# Nanobody substitutions against a Fusobacterium cofactor biosynthesis protein

A lone phenylalanine sits on a strand at this site, among isoleucines, a valine and several acidic side chains. It belongs to the target, a dinitrogenase iron-molybdenum cofactor biosynthesis domain-containing protein from Fusobacterium. All structures and binding effects here are inferred by computation, not observed.

Target sequence: MKKVVAFPTRDGVNIEKHFGHSDKFFICVIENGVVSAQGITEELEKAHGAAAKLLKEKDVNVVITGHIASTVFEAIKNNGAEIIFGAEGNIEDAIKAYIQGTIVCKGKEEYVHHYTDHSHGECCKAK

Starting nanobody: QVQLQESGGGLVQPGGSLRLSCAASGTTFGDNTLGWYRQAPGKERELVASIFTSGRIVYAESVEGRFTISRDNVKNTLYLQMNSLKPEDTAMYYCRDFNTDSWGQGTQVTVSS

This is the structural model for those sequences.
């Protein structure tokens, strides 16, 4: 199964603690548990909806992030992407955890700001 | 104190090549996560390429297929081989060690005909 996974970043190495602080994405393509392609996107335009637009243009299926504003969360969900919350640290470690199925998803209430939400598929599979 | 020193910049014609080097003193790179950044006039510093502890390498889209990052732990040096250079690659290039949060002073690359 092919997954296009995006990590919000600024330094290209670490997941940004807050999605809104990122200015680019690390994107990898995972096919049958193997990373087949990877890269860093161009910097986000300073425009409303720029993040969700770029993620859709890159055919992103999964976003692995820390904290996120609920408006951005909803925009990414409207693209049809899965969202995993509460990730932090080195992107390489997160890729390994995602492939191994050991990535830890945190509570939506804590990590999606400004809104209450009942989404089921946006958090890690272990829920 | 950790110090990083870039070298190898210069003036080159479009289509040309340069090899940048970054030497460390006061530490060894070892398996540290390292990267190259660049800053064009009037722009913010942007990531060009990085190499992770595991040896995983990632490139910015704008340089994929043209640039190659590598390291030589015997010489304690990080490299950036830049091929098929374009005017838009003109910038000050910096190396960074993410484990020590250290930056070099930069080396200028100018691509013009």
């Amino acid at each position: 199964m092919k997954k296009v996974v995006a990590f919000p970043t600024r330094d290209g190495v670490n997941i940004e603690k807050h999605f809104g602080h990122s200015d680019k994405f690390f994107i990898c393509v995972i096919e049958n548990g193997v990373v087949s392609a990877q890269g860093i996107t161009e910097e986000l335009e300073k425009a409303h909806g720029a993040a969700a637009k770029l993620l859709k243009e890159k055919d992103v299926n999964v976003v692995i992030t820390g904290h996120i504003a609920s408006t951005v969360f909803e925009a990414i969900k409207n693209n049809g992407a899965e969202i995993i919350f509460g990730a932090e640290g080195n992107i390489e470690d997160a890729i390994k955890a995602y492939i191994q199925g050991t990535i830890v998803c945190k509570g939506k209430e804590e990590y999606v700001h400004h809104y209450t939400d009942h989404s089921h598929g946006e958090c890690c599979k272990a829920k | 104190q950790v110090q990083l020193q870039e070298s190898g910049g210069g003036l080159v014609q479009p289509g040309g090549s340069l090899r940048l080097s970054c030497a460390a003193s006061g530490t060894t790179f070892g398996d540290n996560t390292l990267g190259w950044y660049r800053q064009a006039p009037g722009k913010e510093r942007e990531l060009v390429a990085s190499i992770f502890t595991s040896g995983r390498i990632v490139y910015a889209e704008s340089v994929e297929g043209r640039f190659t990052i590598s390291r030589d732990n015997v010489k304690n040096t990080l490299y950036l081989q830049m091929n098929s250079l374009k005017p838009e690659d003109t910038a000050m290039y910096y190396c960074r060690d993410f484990n020590t949060d250290s930056w070099g002073q930069g080396t200028q690359v100018t691509v013009s005909s």

Numbering is sequential along each chain, not an antibody scheme. The site includes the target's strand residues Phe26 and Gln38 to Ile40, loop residues Asp11 to Val13, and Glu92 on a helix. Each round modifies the incumbent, the best design so far.

## Round 1: Ser54Gln

Problem: Assume Ser54Gln is introduced. Is binding predicted to drop?

Solution: Yes, it is predicted to drop. Ser54, in the binder's CDR2 loop, hydrogen-bonds to target Glu92. Glutamine could too, but may be too long here, and the variant has no reliable pose.

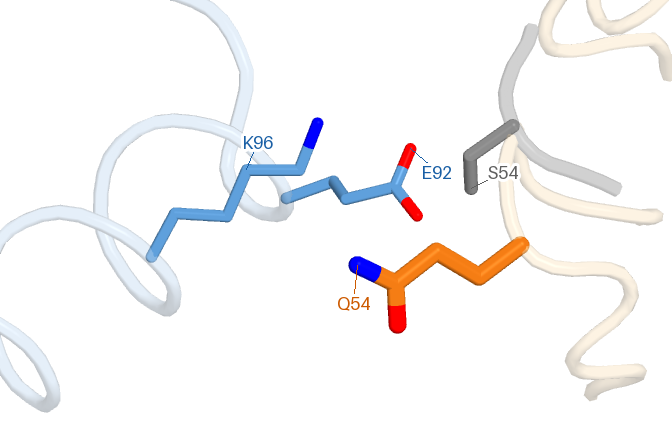
Ser54Gln near Glu92 and Lys96, with the old side chain gray, the new one orange and target residues blue. In every panel, a dashed line is a polar contact in that particular model; the discussion ignores those that don't recur across predictions.

## Round 2: Thr33Arg

Problem: Does Thr33Arg improve the modelled fit to the target?

Solution: No, predicted binding worsens. Thr33 in CDR1 rests against target Val13. A long, charged arginine probably suits that small nonpolar contact poorly, and the binder's placement becomes uncertain.

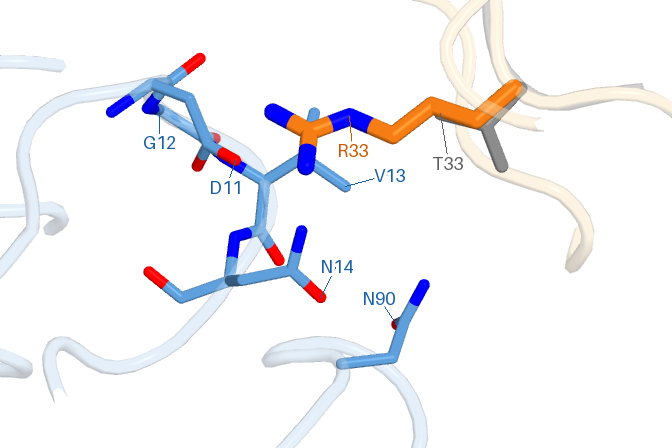
Thr33Arg overlaid on the earlier pose, near target Val13 and Asn90.

## Round 3: Tyr59Gln

Problem: Does Tyr59Gln leave predicted binding unchanged?

Solution: No, it goes down. Tyr59 in CDR2 forms a backbone-to-backbone hydrogen bond with target Ile40. Glutamine offers the same backbone, so the contacts do not explain why no convincing complex emerges.

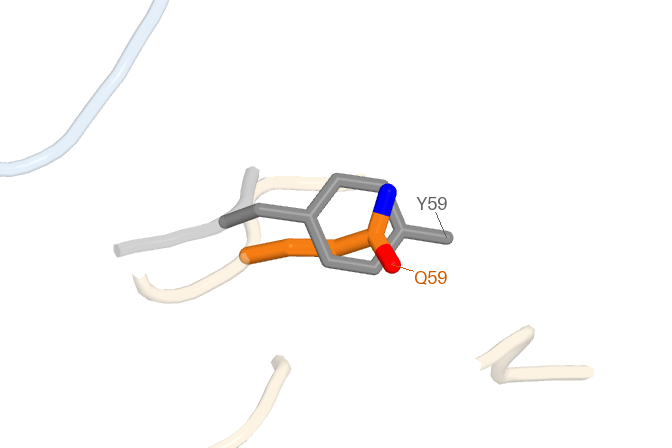
Tyr59Gln, with no target residue close enough to draw.

## Round 4: Arg56Gln

Problem: Suppose Arg56Gln is made. Is binding expected to weaken?

Solution: Yes, weaker binding is expected. Arg56 in CDR2 lies against target Gln38, hydrogen-bonds to it and forms a salt bridge with Glu92. Glutamine gives up both the charge and some nonpolar length, and yields no dependable pose.

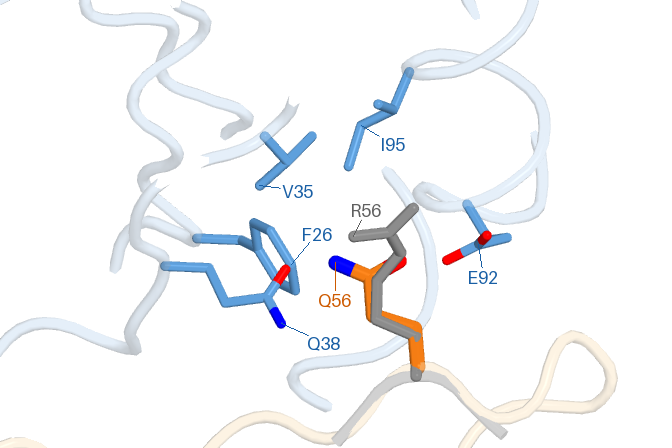
Arg56Gln overlaid on the earlier pose, near target Phe26, Gln38 and Glu92.

## Round 5: Arg56Ser

Problem: Does Arg56Ser improve predicted complementarity?

Solution: No, modelled binding worsens. Serine is probably too short to cover target Gln38 and reach Glu92 as arginine does, and the docking is again uncertain.

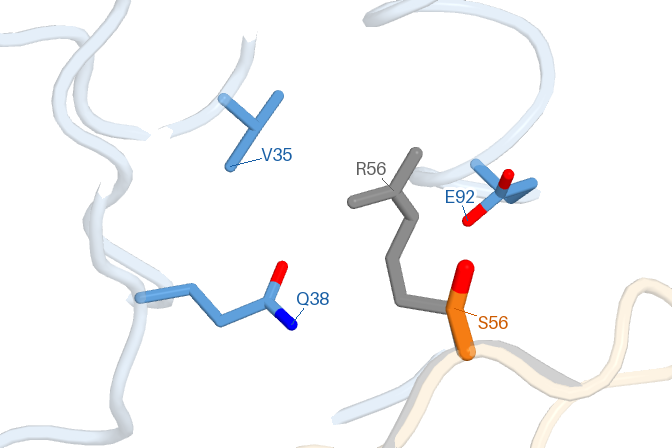
Arg56Ser overlaid on the earlier pose, near target Gln38 and Glu92.

## Round 6: Thr33Arg + Ile57Pro + Phe98Tyr

Problem: Does Thr33Arg + Ile57Pro + Phe98Tyr leave computed binding unchanged?

Solution: No, it falls, with no trustworthy pose. In the incumbent, Thr33 touches target Val13, the backbone of CDR2's Ile57 bonds to Gln38, and CDR3's Phe98 lies against Asp11 and Val13. Thr33Arg is unfavorable alone, so it may mask the other two.

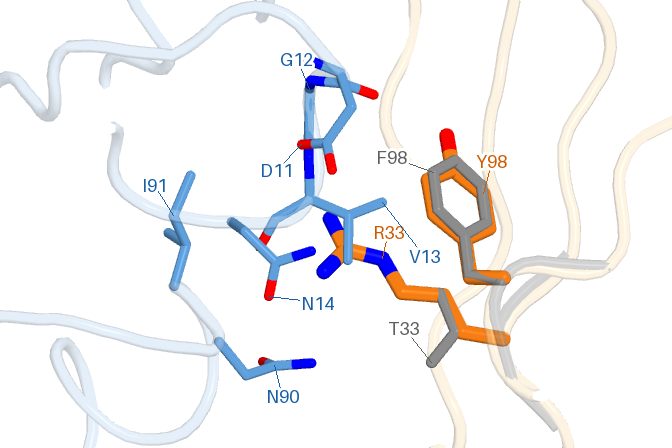
Thr33Arg and Phe98Tyr overlaid on the earlier pose, near target Asp11, Val13 and Asn90.

## Round 7: Ile57Pro + Phe98Tyr + Asn99Asp

Problem: Assume Ile57Pro + Phe98Tyr + Asn99Asp is introduced. Is binding predicted to drop?

Solution: No, it is predicted to rise greatly, and this becomes the incumbent. Pro57 keeps the backbone bond to target Gln38. Tyr98 keeps its packing and adds a hydrogen bond to the backbone of Asp11. Neither residue at CDR3 position 99 makes steady contact.

Binder Glu44 and Glu46 also lose their like-charge encounters with target Asp23 and Glu43, while binder Leu47 leaves Gly12. This round alone cannot divide the credit.

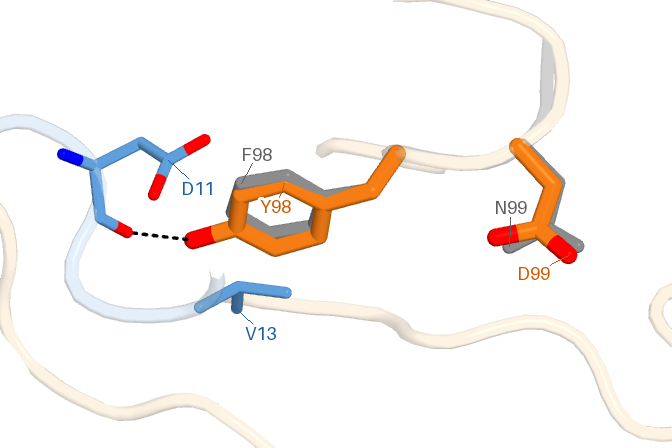
Phe98Tyr and Asn99Asp, with target Asp11 and Val13.

## Round 8: Val58Phe

Problem: Does Val58Phe improve the modelled fit?

Solution: No, predicted binding is far worse. Val58 in CDR2 nestles against target Phe26, Gln38, Gly39 and Ile40. A phenyl ring probably overfills this space, and no reliable pose remains.

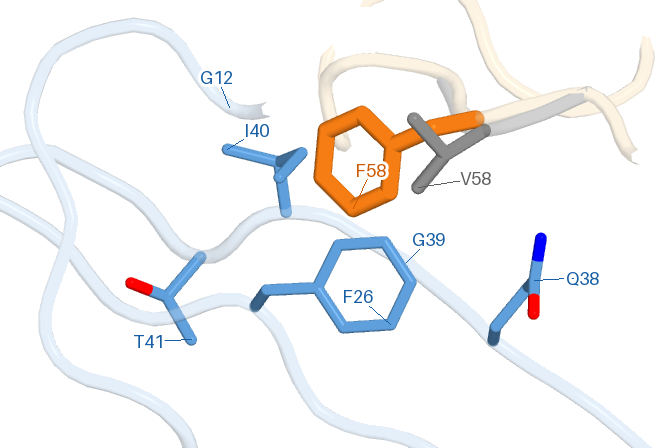
Val58Phe overlaid on the earlier pose, near target Phe26 and Gln38 to Ile40.

## Round 9: Tyr98Phe

Problem: Does Tyr98Phe leave predicted binding unchanged?

Solution: No, it falls sharply. The ring still meets target Asp11 and Val13, but the hydrogen bond disappears with the hydroxyl. Binder Leu47 and Glu61 also lose their contacts with target Ile40. This reversal isolates the hydroxyl, which seems to anchor the wider interface.

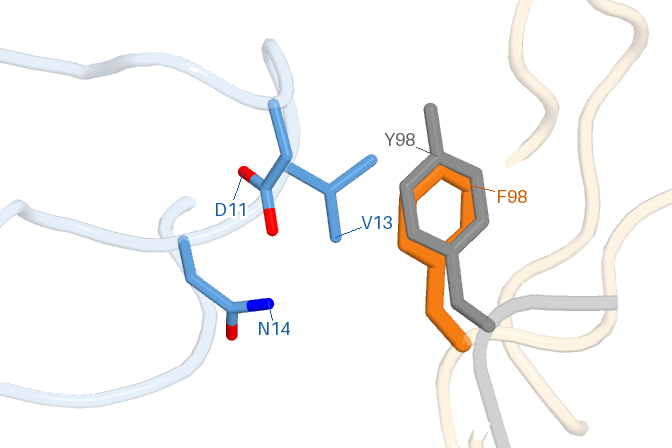
Tyr98Phe beside target Asp11, Val13 and Asn14.

## Round 10: Phe52Ile + Val58Ile + Tyr59Leu

Problem: Suppose Phe52Ile + Val58Ile + Tyr59Leu is made. Is binding expected to weaken?

Solution: Yes, a large loss is expected, with no settled pose. Phe52 in CDR2 spans target Val13, Phe26, Asn90 and Glu92, while Val58 and Tyr59 meet the strand carrying Ile40. All three replacements are hydrophobic, which suggests that shape matters, though none can be singled out.

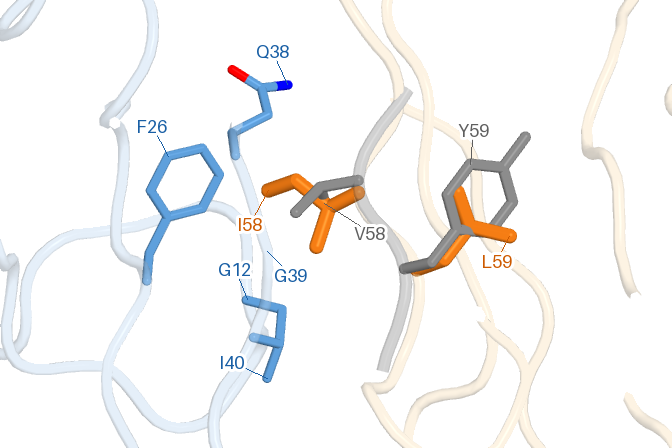
Val58Ile and Tyr59Leu overlaid on the earlier pose, near target Phe26 and Ile40.

## Round 11: Phe52Trp

Problem: Does Phe52Trp improve predicted complementarity?

Solution: No, modelled binding worsens greatly, and placement becomes uncertain. Tryptophan stays aromatic, but its double ring may not fit where phenylalanine sits among target Val13, Phe26, Asn90 and Glu92.

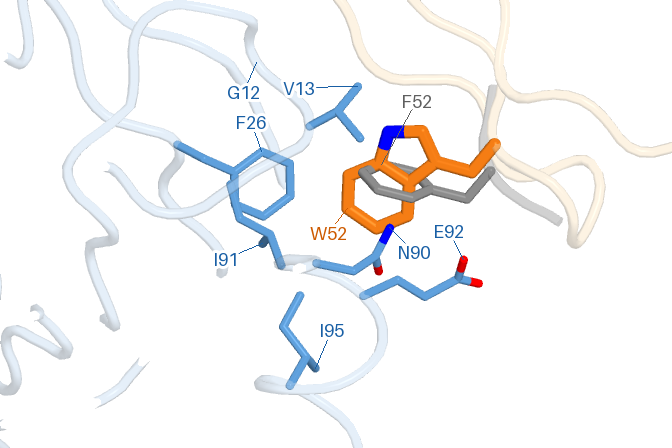
Phe52Trp among target Val13, Phe26, Asn90 and Glu92.

## Round 12: Thr33Ser + Pro57Thr + Tyr98Phe

Problem: Does Thr33Ser + Pro57Thr + Tyr98Phe leave computed binding unchanged?

Solution: No, it drops steeply, without a credible pose. The binder loses a methyl beside target Val13, the proline ring near Gln38 and the hydroxyl that bonds to Asp11. Tyr98Phe is very costly alone, so the other two cannot be judged.

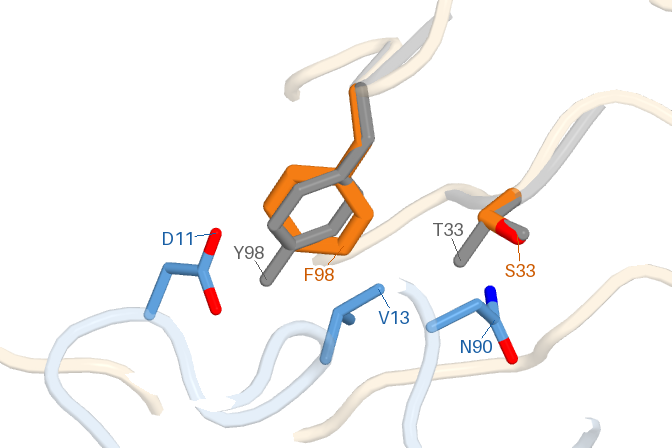
Tyr98Phe and Thr33Ser overlaid on the earlier pose, near target Asp11, Val13 and Asn90.

## Round 13: Tyr59His

Problem: Assume Tyr59His is introduced. Is binding predicted to drop?

Solution: No, it is predicted to rise, and His59 joins the incumbent. The backbone bond to target Ile40 persists, and binder Glu61 stops touching target Thr41. The contacts do not explain the gain. Histidine shares a flat ring with tyrosine that glutamine lacks, which may help support the binder's own structure.

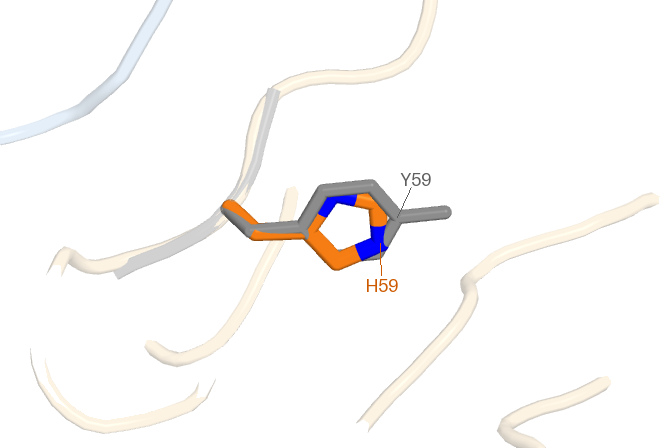
Tyr59His, with no target residue near enough to show.

## Round 14: Arg56Met

Problem: Does Arg56Met improve the modelled fit?

Solution: Yes, predicted binding improves, and Met56 is carried forward. It gives up the hydrogen bond to target Gln38 and the salt bridge with Glu92, yet still lies against both and now reaches Phe26. Together with the glutamine and serine results on the starting design, this suggests that nonpolar length matters more here than charge.

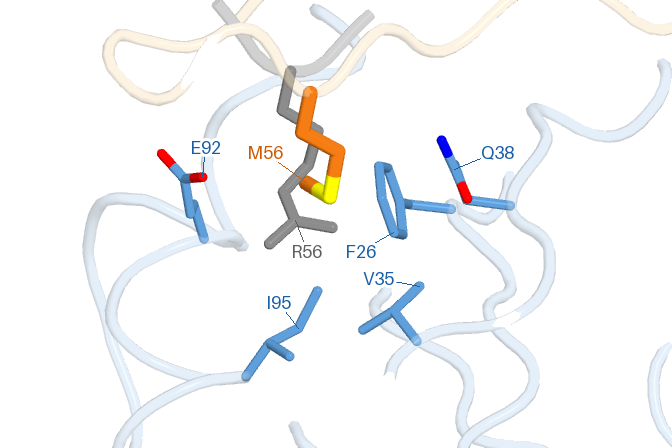
Arg56Met beside target Phe26, Gln38 and Glu92.

## Round 15: Ser54Tyr

Problem: Does Ser54Tyr leave predicted binding unchanged?

Solution: No, it falls a long way, with no dependable pose. Tyrosine has a hydroxyl, but holds it much farther out than the serine that bonds to target Glu92. As with glutamine, size is the likely obstacle.

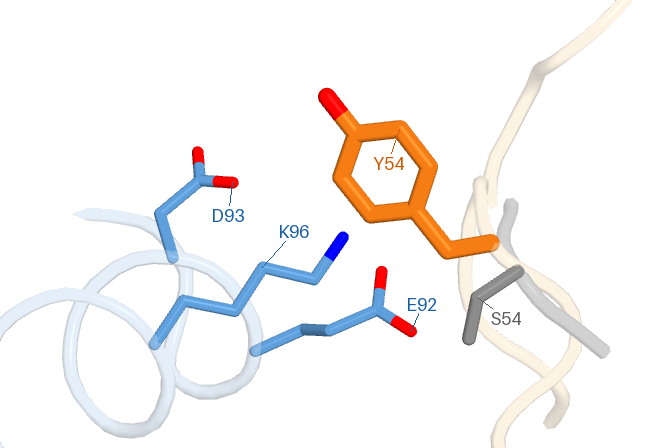
Ser54Tyr near target Glu92, Asp93 and Lys96.

## Round 16: Pro57Tyr

Problem: Suppose Pro57Tyr is made. Is binding expected to weaken?

Solution: Yes, weaker binding is expected. The backbone bond to target Gln38 survives, and binder Thr33 gains a hydrogen bond to target Asn90. However, binder Leu47, His59 and Glu61 all lose contact with target Ile40. Proline's rigidity may keep this stretch aligned with the target strand.

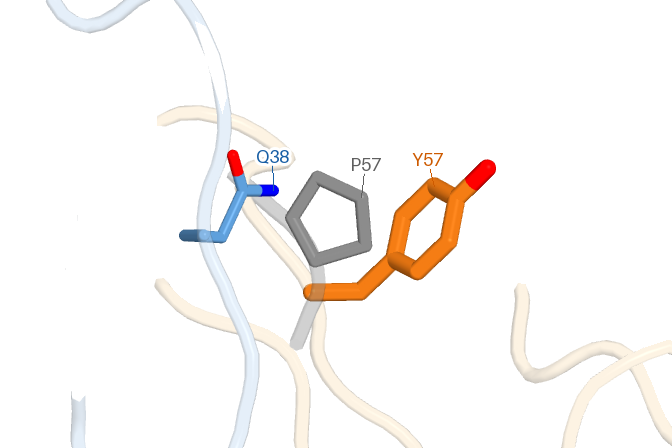
Pro57Tyr beside target Gln38.

## Round 17: Thr53Ile

Problem: Does Thr53Ile improve predicted complementarity?

Solution: No, modelled binding is about the same, and the incumbent keeps Thr53. Either side chain at this CDR2 position only grazes target Glu92, so its polarity probably matters little.

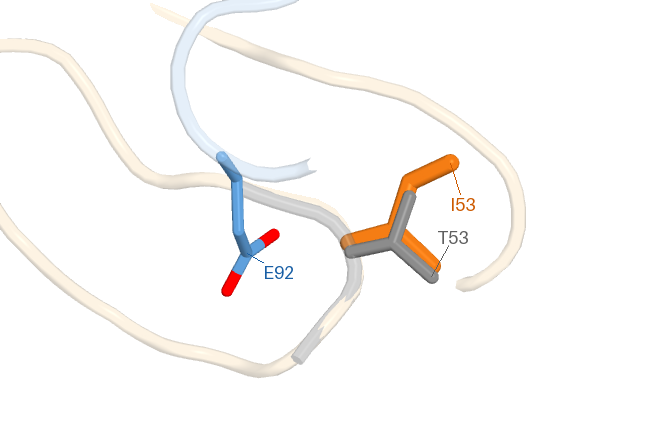
Thr53Ile near target Glu92.

## Round 18: Phe52Gln + Thr53Pro + Arg96Glu

Problem: Does Phe52Gln + Thr53Pro + Arg96Glu leave computed binding unchanged?

Solution: No, it falls heavily, and no reliable pose is found. Glutamine removes the ring against target Val13 and Phe26, proline constrains CDR2, and glutamate puts a negative charge where CDR3's Arg96 brushes target Asp11. Any of these could contribute.

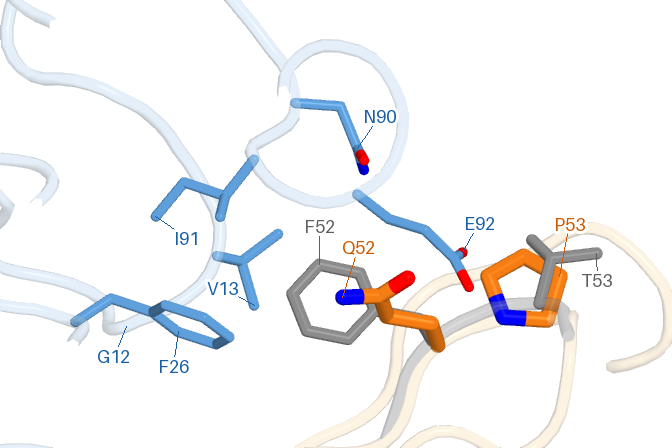
Phe52Gln and Thr53Pro overlaid on the earlier pose, near target Val13, Phe26 and Glu92.

## Round 19: Pro57Ser

Problem: Assume Pro57Ser is introduced. Is binding predicted to drop?

Solution: Yes, it is predicted to drop. Serine keeps the backbone bond to target Gln38, but binder His59 and Glu61 lose theirs to Ile40. A small and a large replacement both break these bonds, which points to proline's backbone restraint more than its size.

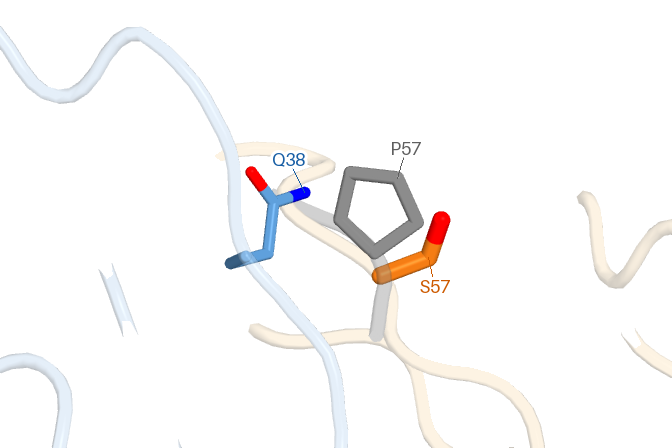
Pro57Ser beside target Gln38.

## The resulting design

The best design, from round 14, carries Arg56Met + Ile57Pro + Tyr59His + Phe98Tyr + Asn99Asp. Its interface is modelled with confidence, and its predicted binding is far better than the starting nanobody's.

Final nanobody: QVQLQESGGGLVQPGGSLRLSCAASGTTFGDNTLGWYRQAPGKERELVASIFTSGMPVHAESVEGRFTISRDNVKNTLYLQMNSLKPEDTAMYYCRDYDTDSWGQGTQVTVSS

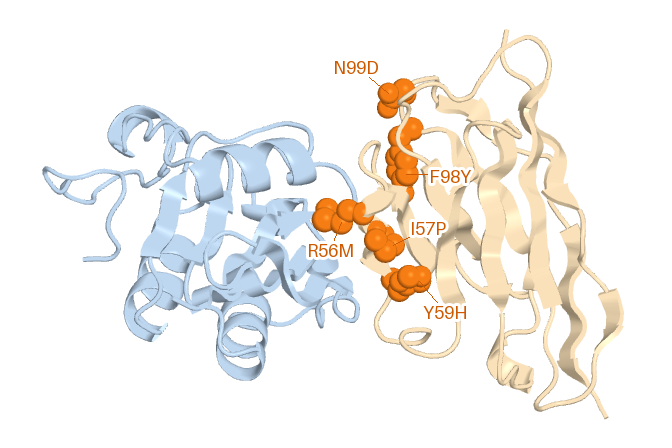
The whole final complex, with the target pale blue, the binder pale orange and changed side chains as orange spheres.

## What this target wants

The predictions favor a binder that covers the nonpolar patch around target Phe26 with closely sized side chains: phenylalanine at 52, valine at 58 and a long, nonpolar methionine at 56. Along the neighboring strand, they favor backbone hydrogen bonds from Pro57 to target Gln38, and from His59 and Glu61 to target Ile40. Binder Leu47 also rests on Ile40, and Glu61 forms a salt bridge with target Lys58 despite sitting near acidic Glu42.

At the edges, the models prefer tyrosine at 98 for its hydrogen bond to the backbone of target Asp11, a small serine at 54 for Glu92, and threonine over arginine at 33 against Val13. Position 53 tolerates isoleucine, and the contribution of Asp99 is never isolated.

The predictions argue against larger side chains at 52, 54 and 58, shorter polar ones at 56, glutamine at 59, and losing either the proline at 57 or the hydroxyl at 98.